Designing a minibinder against an acyl carrier protein

The starting design is a 73-residue minibinder that lays two helices against its target, an acyl carrier protein from Planctomycetota. Every structure and outcome described here is computed, and none has been measured.

Target sequence: MPSRDEIFEKVKSALVDALGVDEEDVAPAATMVGDLGAESIDFLDIVFRLEKAFGIKISRGELFPEDVLSSTEFVTNGKVNAAGIAALKARMPFADLAKFEANPGVQNFANTLTVEDMVRYVQSKLAT

Starting binder sequence: QSLPELHRKLKRNYWELPEERKGEFLKLVREYKRGLPNARGNPEEALAVFERFLTKFDQFMAQVEREEREARQ

Structure prediction before any mutation:
């Protein structure tokens, strides 16, 4: 099991390569979309690089839950409803959703995922 | 058709690709994304970037499908 610091450095390298950002900008608290400029399509490149770096398999929707965020069942008037929150929590136990729950506009999900969440995701995949 | 529809198609196709082809697919997507800022604010250039990408994408997918068909023989 690699250390958290080893995981963080590989995650940082993957993000630099996928997003073209500076290493100095990839801090644990940096948000993937708001701070690092990731778009939904960029998550494919991130998935690919994380799979190769760690020898893990990432299923569709695990790292970015587009199916929940685009669903009329889970989104009401531009906000993720209670069923959607439950779905996100079940799908993404690695993510800290507390801030998002307080203001669950769909656009605010983009500022919810952090580099630290990516590290926690990788940790969870390696533990299984 | 629309850009959101294209992005949904790209995301769907990625997950269906043979593992060994995903890297090449992402290279095409990356080239397309890098062309978009140069075309921002110019609909004709944006359309040209879009259409050039679609041509390369269709050629790539046809090659993958052909190779998979041939490998089954």
């Amino acid at each position: 099991m690699p250390s958290r610091d080893e995981i963080f450095e590989k995650v940082k390298s993957a993000l630099v390569d996928a997003l073209g950002v500076d290493e100095e900008d990839v801090a644990p608290a940096a948000t993937m979309v708001g701070d690092l400029g990731a778009e939904s399509i960029d998550f494919l490149d991130i998935v690919f690089r994380l799979e190769k770096a760690f020898g893990i398999k990432i299923s569709r929707g695990e790292l970015f839950p587009e199916d929940v965020l685009s669903s009329t069942e889970f989104v009401t008037n531009g906000k993720v409803n209670a069923a959607g929150i439950a779905a996100l929590k079940a799908r993404m136990p690695f993510a800290d959703l507390a801030k998002f729950e307080a203001n669950p506009g769909v656009q605010n999900f983009a500022n919810t995922l952090t580099v630290e969440d990516m590290v926690r995701y990788v940790q969870s995949k390696l533990a299984t | 058709q629309s850009l959101p529809e294209l992005h949904r198609k790209l995301k769907r196709n990625y997950w269906e690709l043979p593992e060994e082809r995903k890297g090449e697919f992402l290279k095409l997507v990356r080239e397309y994304k890098r062309g978009l800022p140069n075309a921002r604010g110019n609909p004709e250039e944006a359309l040209a970037v879009f259409e050039r990408f679609l041509t390369k994408f269709d050629q790539f997918m046809a090659q993958v499908e052909r190779e998979e068909r041939e490998a089954r023989q």

The binder's first helix places L10 against the target's I41 and Y14 against its L44. Binder K11 lies by target S40, I41, L44 and E66, while binder W15 spans target L44, V47, I58, S59 and R60. From the second helix, binder K22 and L26 meet target F48, with L26 also reaching L44 and D45. Binder E19, R30 and K33 form salt bridges along this helix. Each candidate is made from the best design so far, called the parent, and compared with it.

1. What happens on changing K to I at position 11, in the binder's first helix? Prediction: the candidate comes out ahead and becomes the parent. The lysine hydrogen-bonds to target S40, forms a salt bridge with E66 and lies against I41 and L44. Isoleucine gives up the polar bonds and the I41 contact but still rests against S40, L44 and E66. A plausible inference is that a compact hydrophobic side chain beside L44 is worth more than those bonds, which must compete with water.

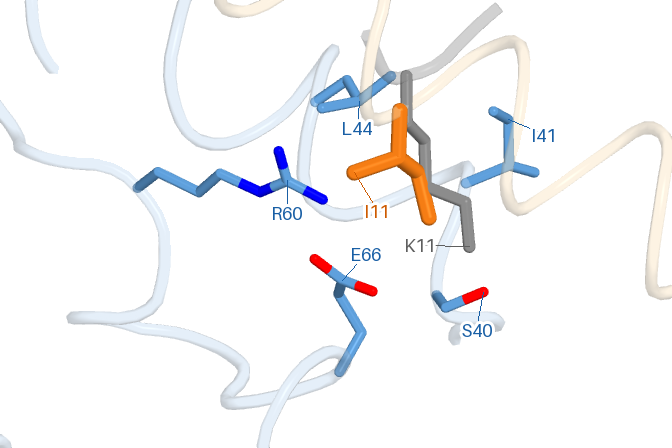
K to I at binder position 11, with the old side chain in gray, the new one in orange, and target residues S40, I41, L44, R60 and E66 in blue. These views use one predicted model apiece and draw its polar contacts as dashes; the text counts only contacts that most of the models share.

2. What about I to E at position 11 together with L to F at position 26, one mutation in each helix? Prediction: the pair greatly impairs binding, and the parent stays. The candidate cannot be placed on the target with confidence, so there are no new contacts to read. Glutamate would bring a negative charge near target E66 and the hydrophobic L44, and phenylalanine might crowd the space that leucine fills among L44, D45 and F48. Either or both could be responsible.

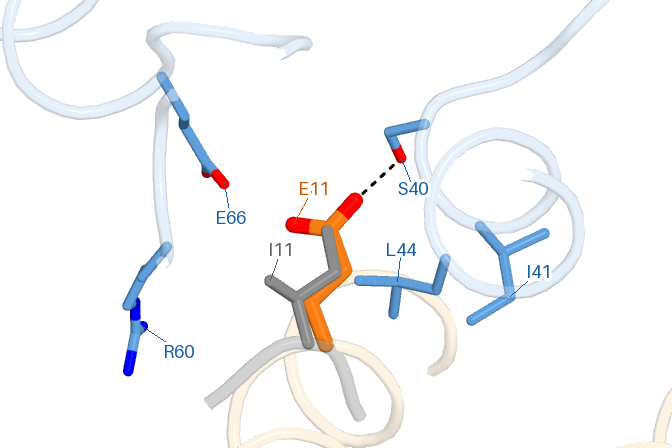
I to E at binder position 11, with target S40, I41, L44, R60 and E66.

3. How does L to H at position 26, in the second helix, fare? Prediction: it falls far behind and is dropped. Leucine sits against target L44, D45 and F48. Histidine hydrogen-bonds to D45 and touches F48 and R49, but leaves L44, which binder F25 now reaches. The binder also loses the contacts of L10 with target I41, I11 with E66, and K22 with F48. The new hydrogen bond seems a poor trade for a nonpolar side chain between L44 and F48.

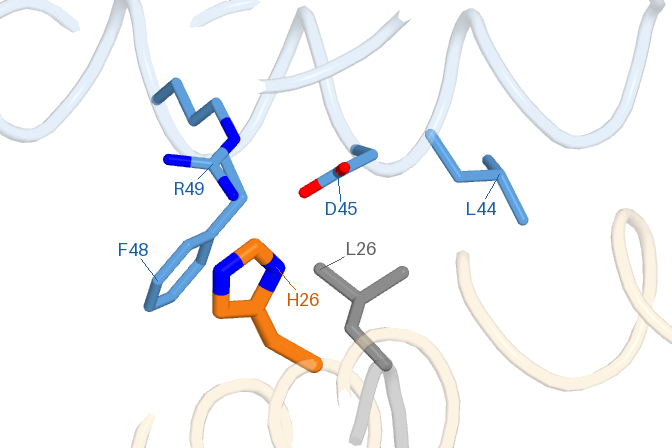
L to H at binder position 26, with target L44, D45, F48 and R49.

4. Does E to D at position 19, early in the second helix, make a difference? Prediction: affinity is essentially unchanged, and E19 is kept. Glutamate forms a salt bridge with target K57 but lies near the like charge of E51. The shorter aspartate keeps the bridge and avoids E51. Relieving that apparent repulsion brings no clear gain, perhaps because water already screens it.

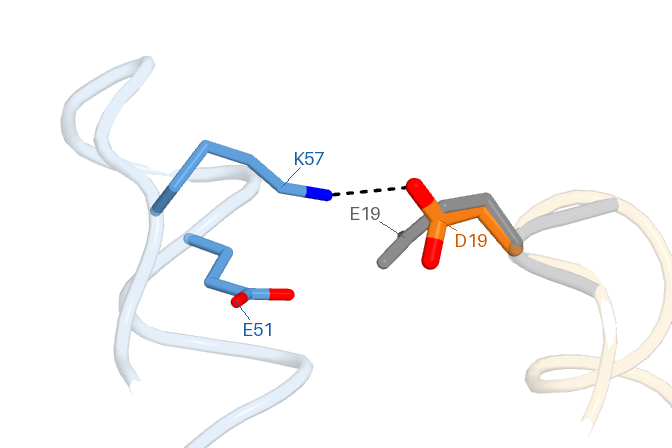
E to D at binder position 19, with target E51 and K57.

5. What follows from L to I at position 10, in the first helix? Prediction: affinity rises, and the candidate becomes the parent, carrying I10 and I11. Leucine rests against target I41, whereas isoleucine only grazes I41 and L44, so the residue's own contacts do not explain the gain. Binder I11 and K33, however, both pick up contact with I41. Branching closer to the backbone may let the neighbouring side chains settle around that hydrophobic target residue.

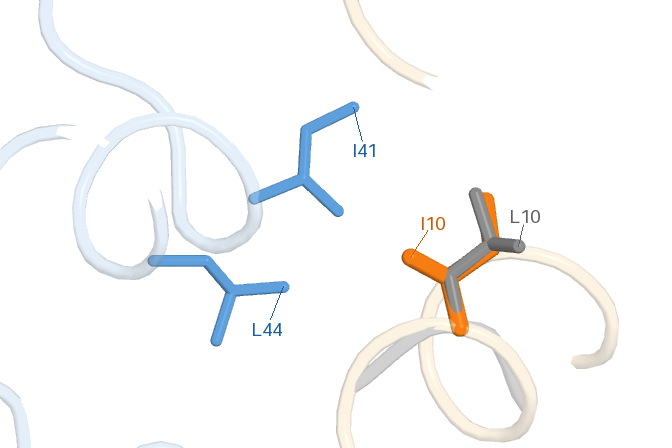
L to I at binder position 10, with target I41 and L44.

6. How does the binder respond to K to N at position 33, in the second helix? Prediction: the candidate comes out behind, so lysine stays. In the parent, K33 lies against target I41 and D42 and forms a salt bridge with D42. Asparagine offers only a hydrogen bond to D42. Nearby, binder I10 gains contact with I41 while I11 loses it. Lysine probably suits this spot because its carbon chain can cover I41 while its charged tip meets the acid, and a short neutral amide cannot do both.

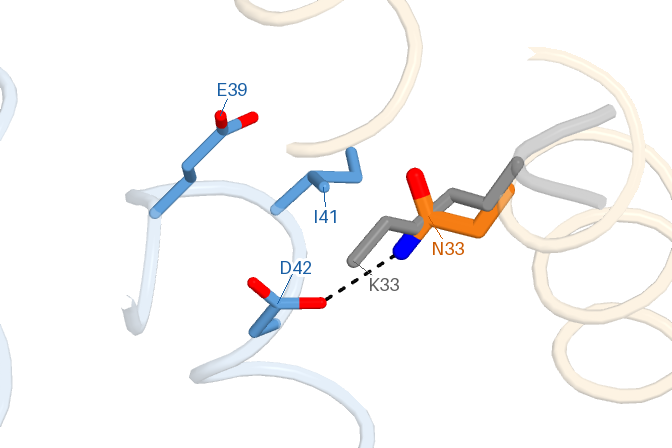
K to N at binder position 33, with target E39, I41 and D42.

7. What comes of W to L at position 15, in the first helix, combined with G to E at position 41, in a binder loop? Prediction: affinity falls steeply, and neither mutation is kept. Tryptophan spreads across target L44, V47, I58, S59 and R60, while leucine makes no lasting contact at all. Binder I11 also slips away from target S40 and I41. The binder's position 41 stays clear of the target as either glycine or glutamate. Losing the large ring is the likelier cause, though replacing a loop glycine could also strain the fold, and this candidate cannot separate the two.

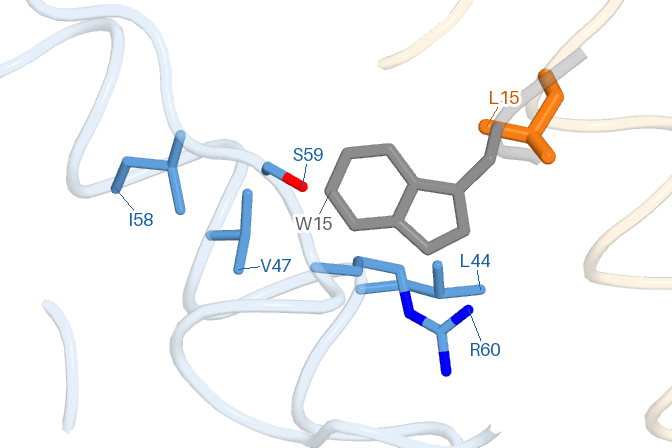
W to L at binder position 15, with target L44, V47, I58, S59 and R60.

8. And W to S at position 15, with no other mutation? Prediction: this candidate lands far behind the parent and is set aside. Serine holds none of the tryptophan's contacts. Binder I11 moves from target S40 and I41 toward R60, and binder I10 and V29 come up against I41, without making up the loss. Here the effect can be assigned to position 15. The indole ring seems to act as an anchor, broad enough to reach from the target helix bearing L44 and V47 to the loop at I58 to R60.

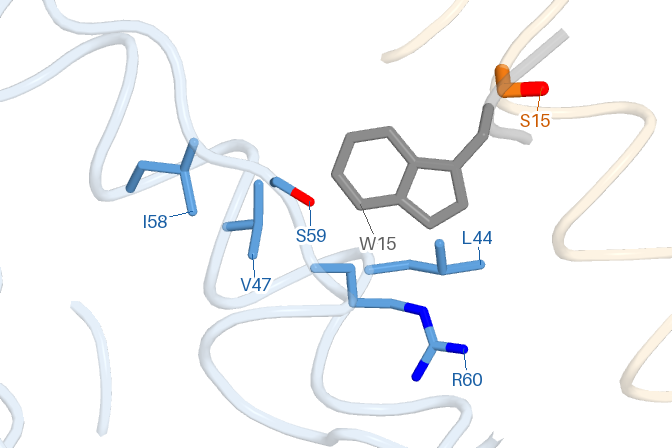
W to S at binder position 15, with target L44, V47, I58, S59 and R60.

9. What does I to V at position 10 do? Prediction: the candidate is about level with the parent, which keeps I10. Where isoleucine brushes target I41 and L44, valine sits against I41, and binder V29 joins it there. Both isoleucine and valine branch at the first side-chain carbon, so that shape may matter more here than the extra methyl group.

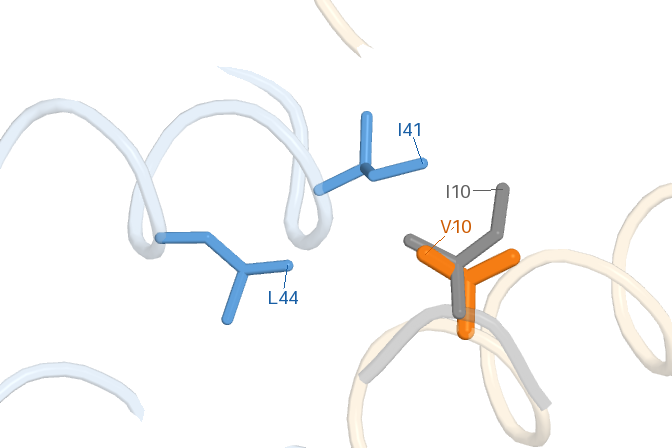
I to V at binder position 10, with target I41 and L44.

10. How does R to Q at position 8, in the first helix, compare? Prediction: affinity hardly moves, and the parent stands. Arginine has no persistent contact with the target, and glutamine only skims target E66 and S70. Binder I10 gains contact with target I41. Position 8 appears to lie at the rim of the interface, where losing a positive charge costs little.

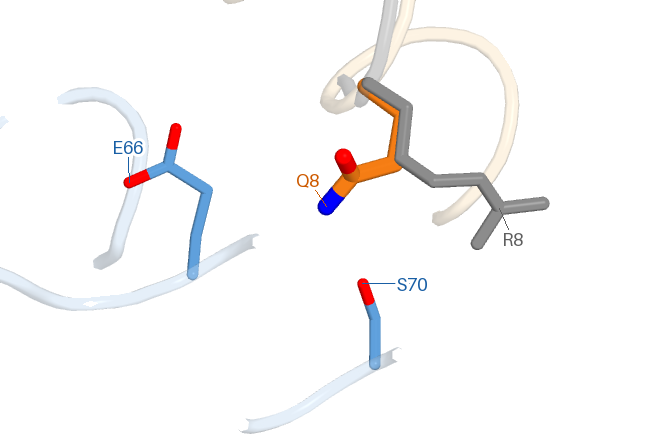
R to Q at binder position 8, with target E66 and S70.

11. What is the effect of K to I at position 33? Prediction: the mutation impairs binding and is not carried forward. Isoleucine keeps the lysine's contact with target I41 but loses D42 and the salt bridge. Binder I10 and V29 also meet I41, and binder K22 comes near the like charge of target K57. Asparagine preserves only a polar contact and isoleucine only a nonpolar one. Both trail lysine, which suggests that the position benefits from a positive charge on a long carbon chain.

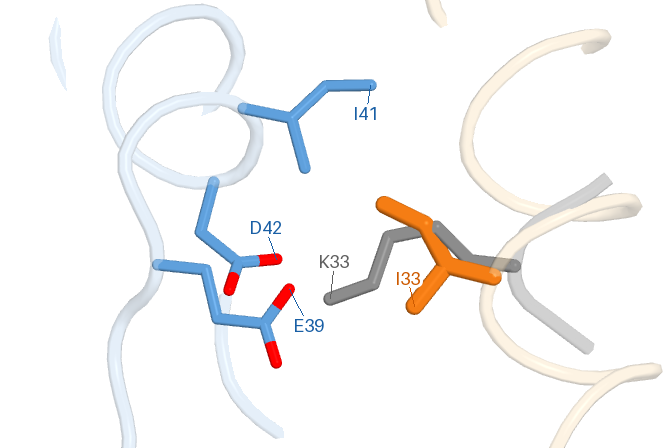
K to I at binder position 33, with target E39, I41 and D42.

12. Where does R to A at position 30, in the second helix, leave the design? Prediction: it is roughly tied with the parent, and R30 remains. Arginine forms a salt bridge with target D45 but also sits near the positive R49. Alanine is out of touch with the target. Attraction and repulsion may nearly cancel here, so a salt bridge in a model does not by itself show that a residue is needed.

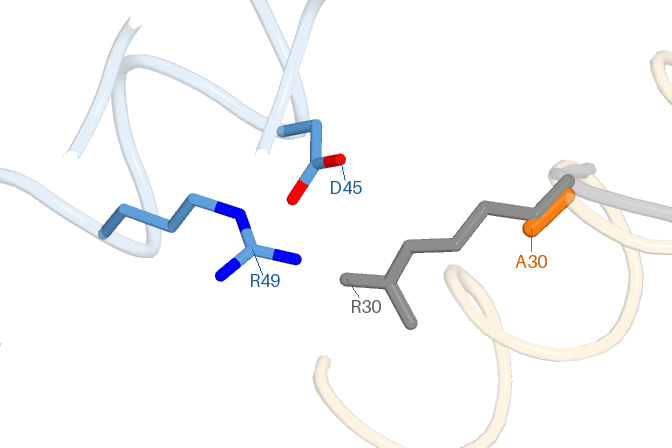
R to A at binder position 30, with target D45 and R49.

13. What happens with L to E at position 26? Prediction: affinity drops sharply, and leucine stays. Glutamate still touches target D45 and F48 and gains a salt bridge with R49, but it loses L44 and sets its charge beside that of D45. Binder W15 loses target L44 as well, K22 loses F48, and R30 loses its bridge to D45. New contacts from binder R8 to target E66, including a salt bridge, and from binder R12 to target R60 do not compensate. An acid in this partly hydrophobic site appears to unsettle the surrounding interface.

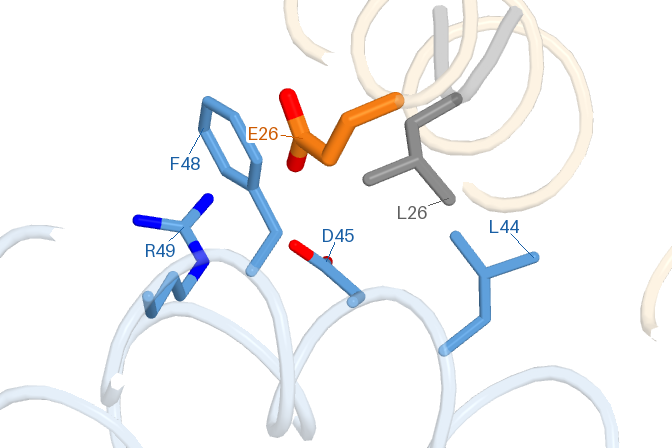
L to E at binder position 26, with target L44, D45, F48 and R49.

14. How about L to Q at position 26? Prediction: the candidate comes out far behind and is discarded. Glutamine touches target L44, D45 and F48 just as leucine does, and adds a hydrogen bond to the backbone of L44, so the contacts alone do not explain the loss. Histidine, glutamate and glutamine are all polar, however. The likely shared cost is stripping water from a polar group to put it where leucine supplies a hydrophobic surface.

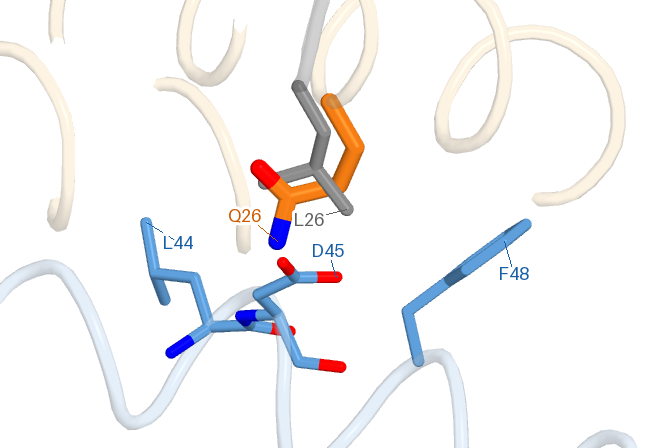
L to Q at binder position 26, with target L44, D45 and F48.

15. What results from G to A at position 23, in the second helix? Prediction: there is no appreciable change, and the parent keeps its glycine. Glycine lies at the very edge of contact with target F48, and alanine's methyl group settles against the ring. Alanine also generally suits a helix better. There seems to be room for the methyl, but little reward for it.

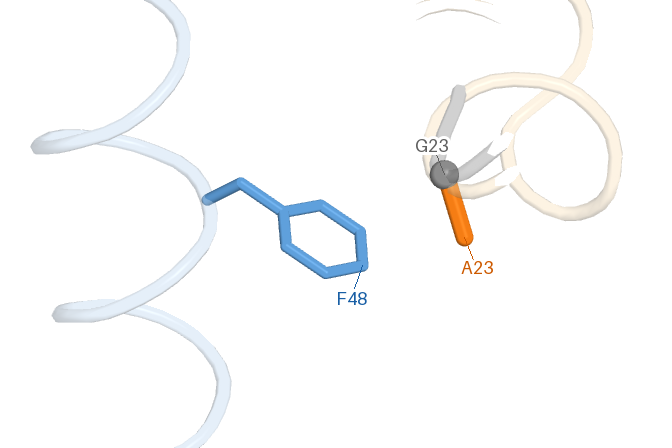
G to A at binder position 23, with target F48.

16. What of R to K at position 8, in the first helix, together with P to A at position 37, in the second? Prediction: the pair improves binding, and both mutations are kept. Lysine just brushes target S70, where arginine has no stable contact, and position 37 stays off the target before and after. These contacts do not account for the gain. Replacing proline with alanine may steady the helix by restoring a backbone hydrogen-bond donor, but neither mutation is tested alone, so neither can take the credit.

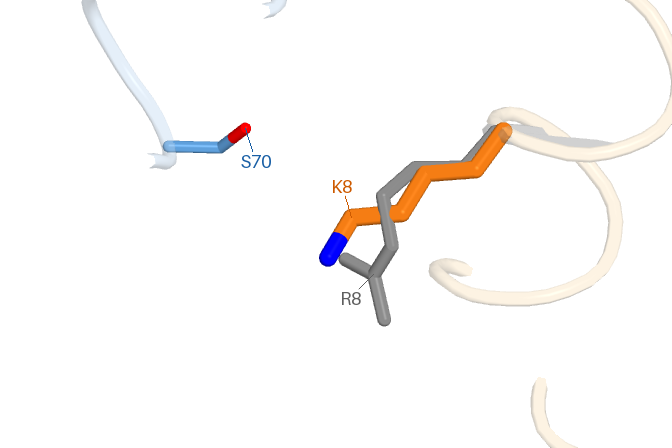
R to K at binder position 8, with target S70.

Candidate 16 is the best design overall, and it comes out far ahead of the start in the prediction, with a confidently modelled interface. It carries R to K at position 8, L to I at position 10, K to I at position 11 and P to A at position 37.

Final binder sequence: QSLPELHKKIIRNYWELPEERKGEFLKLVREYKRGLANARGNPEEALAVFERFLTKFDQFMAQVEREEREARQ

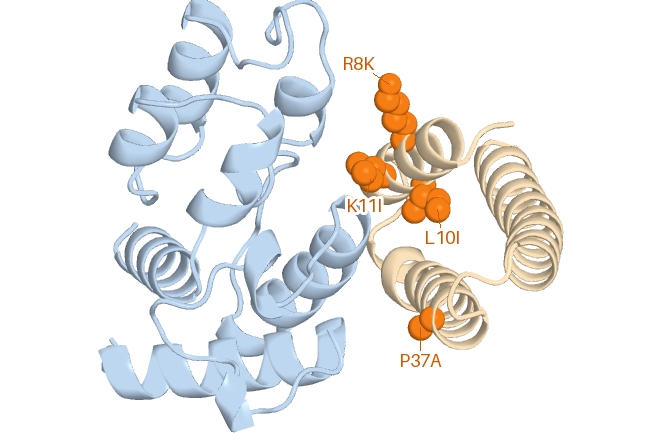
The whole final complex, with the target in pale blue, the binder in pale orange and the side chains that differ from the start as orange spheres.

The predictions favor a binder that covers the target's hydrophobic strip of I41, L44, V47 and F48 with well-fitted nonpolar side chains. Binder position 15 favors tryptophan, reaching from target L44 and V47 to the I58 to R60 loop, and position 26 favors leucine between target L44 and F48. Isoleucine is preferred to lysine at position 11, and isoleucine or valine suits position 10, beside target I41. In the final model, binder H7, Y14 and K22 add further cover over target I41, L44 and F48 respectively, though they are never varied.

Among the charged binder residues tested, K33 matters most to predicted affinity, lying across target I41 and, in the final model, forming salt bridges with E39 and D42. Binder positions 19, 23 and 30 tolerate the substitutions tried, and K8 with A37 is favored as a pair. The predictions argue against shrinking W15, trading K33 for a short polar or purely nonpolar residue, or putting a polar or charged side chain at position 26, even one that gains a hydrogen bond or salt bridge.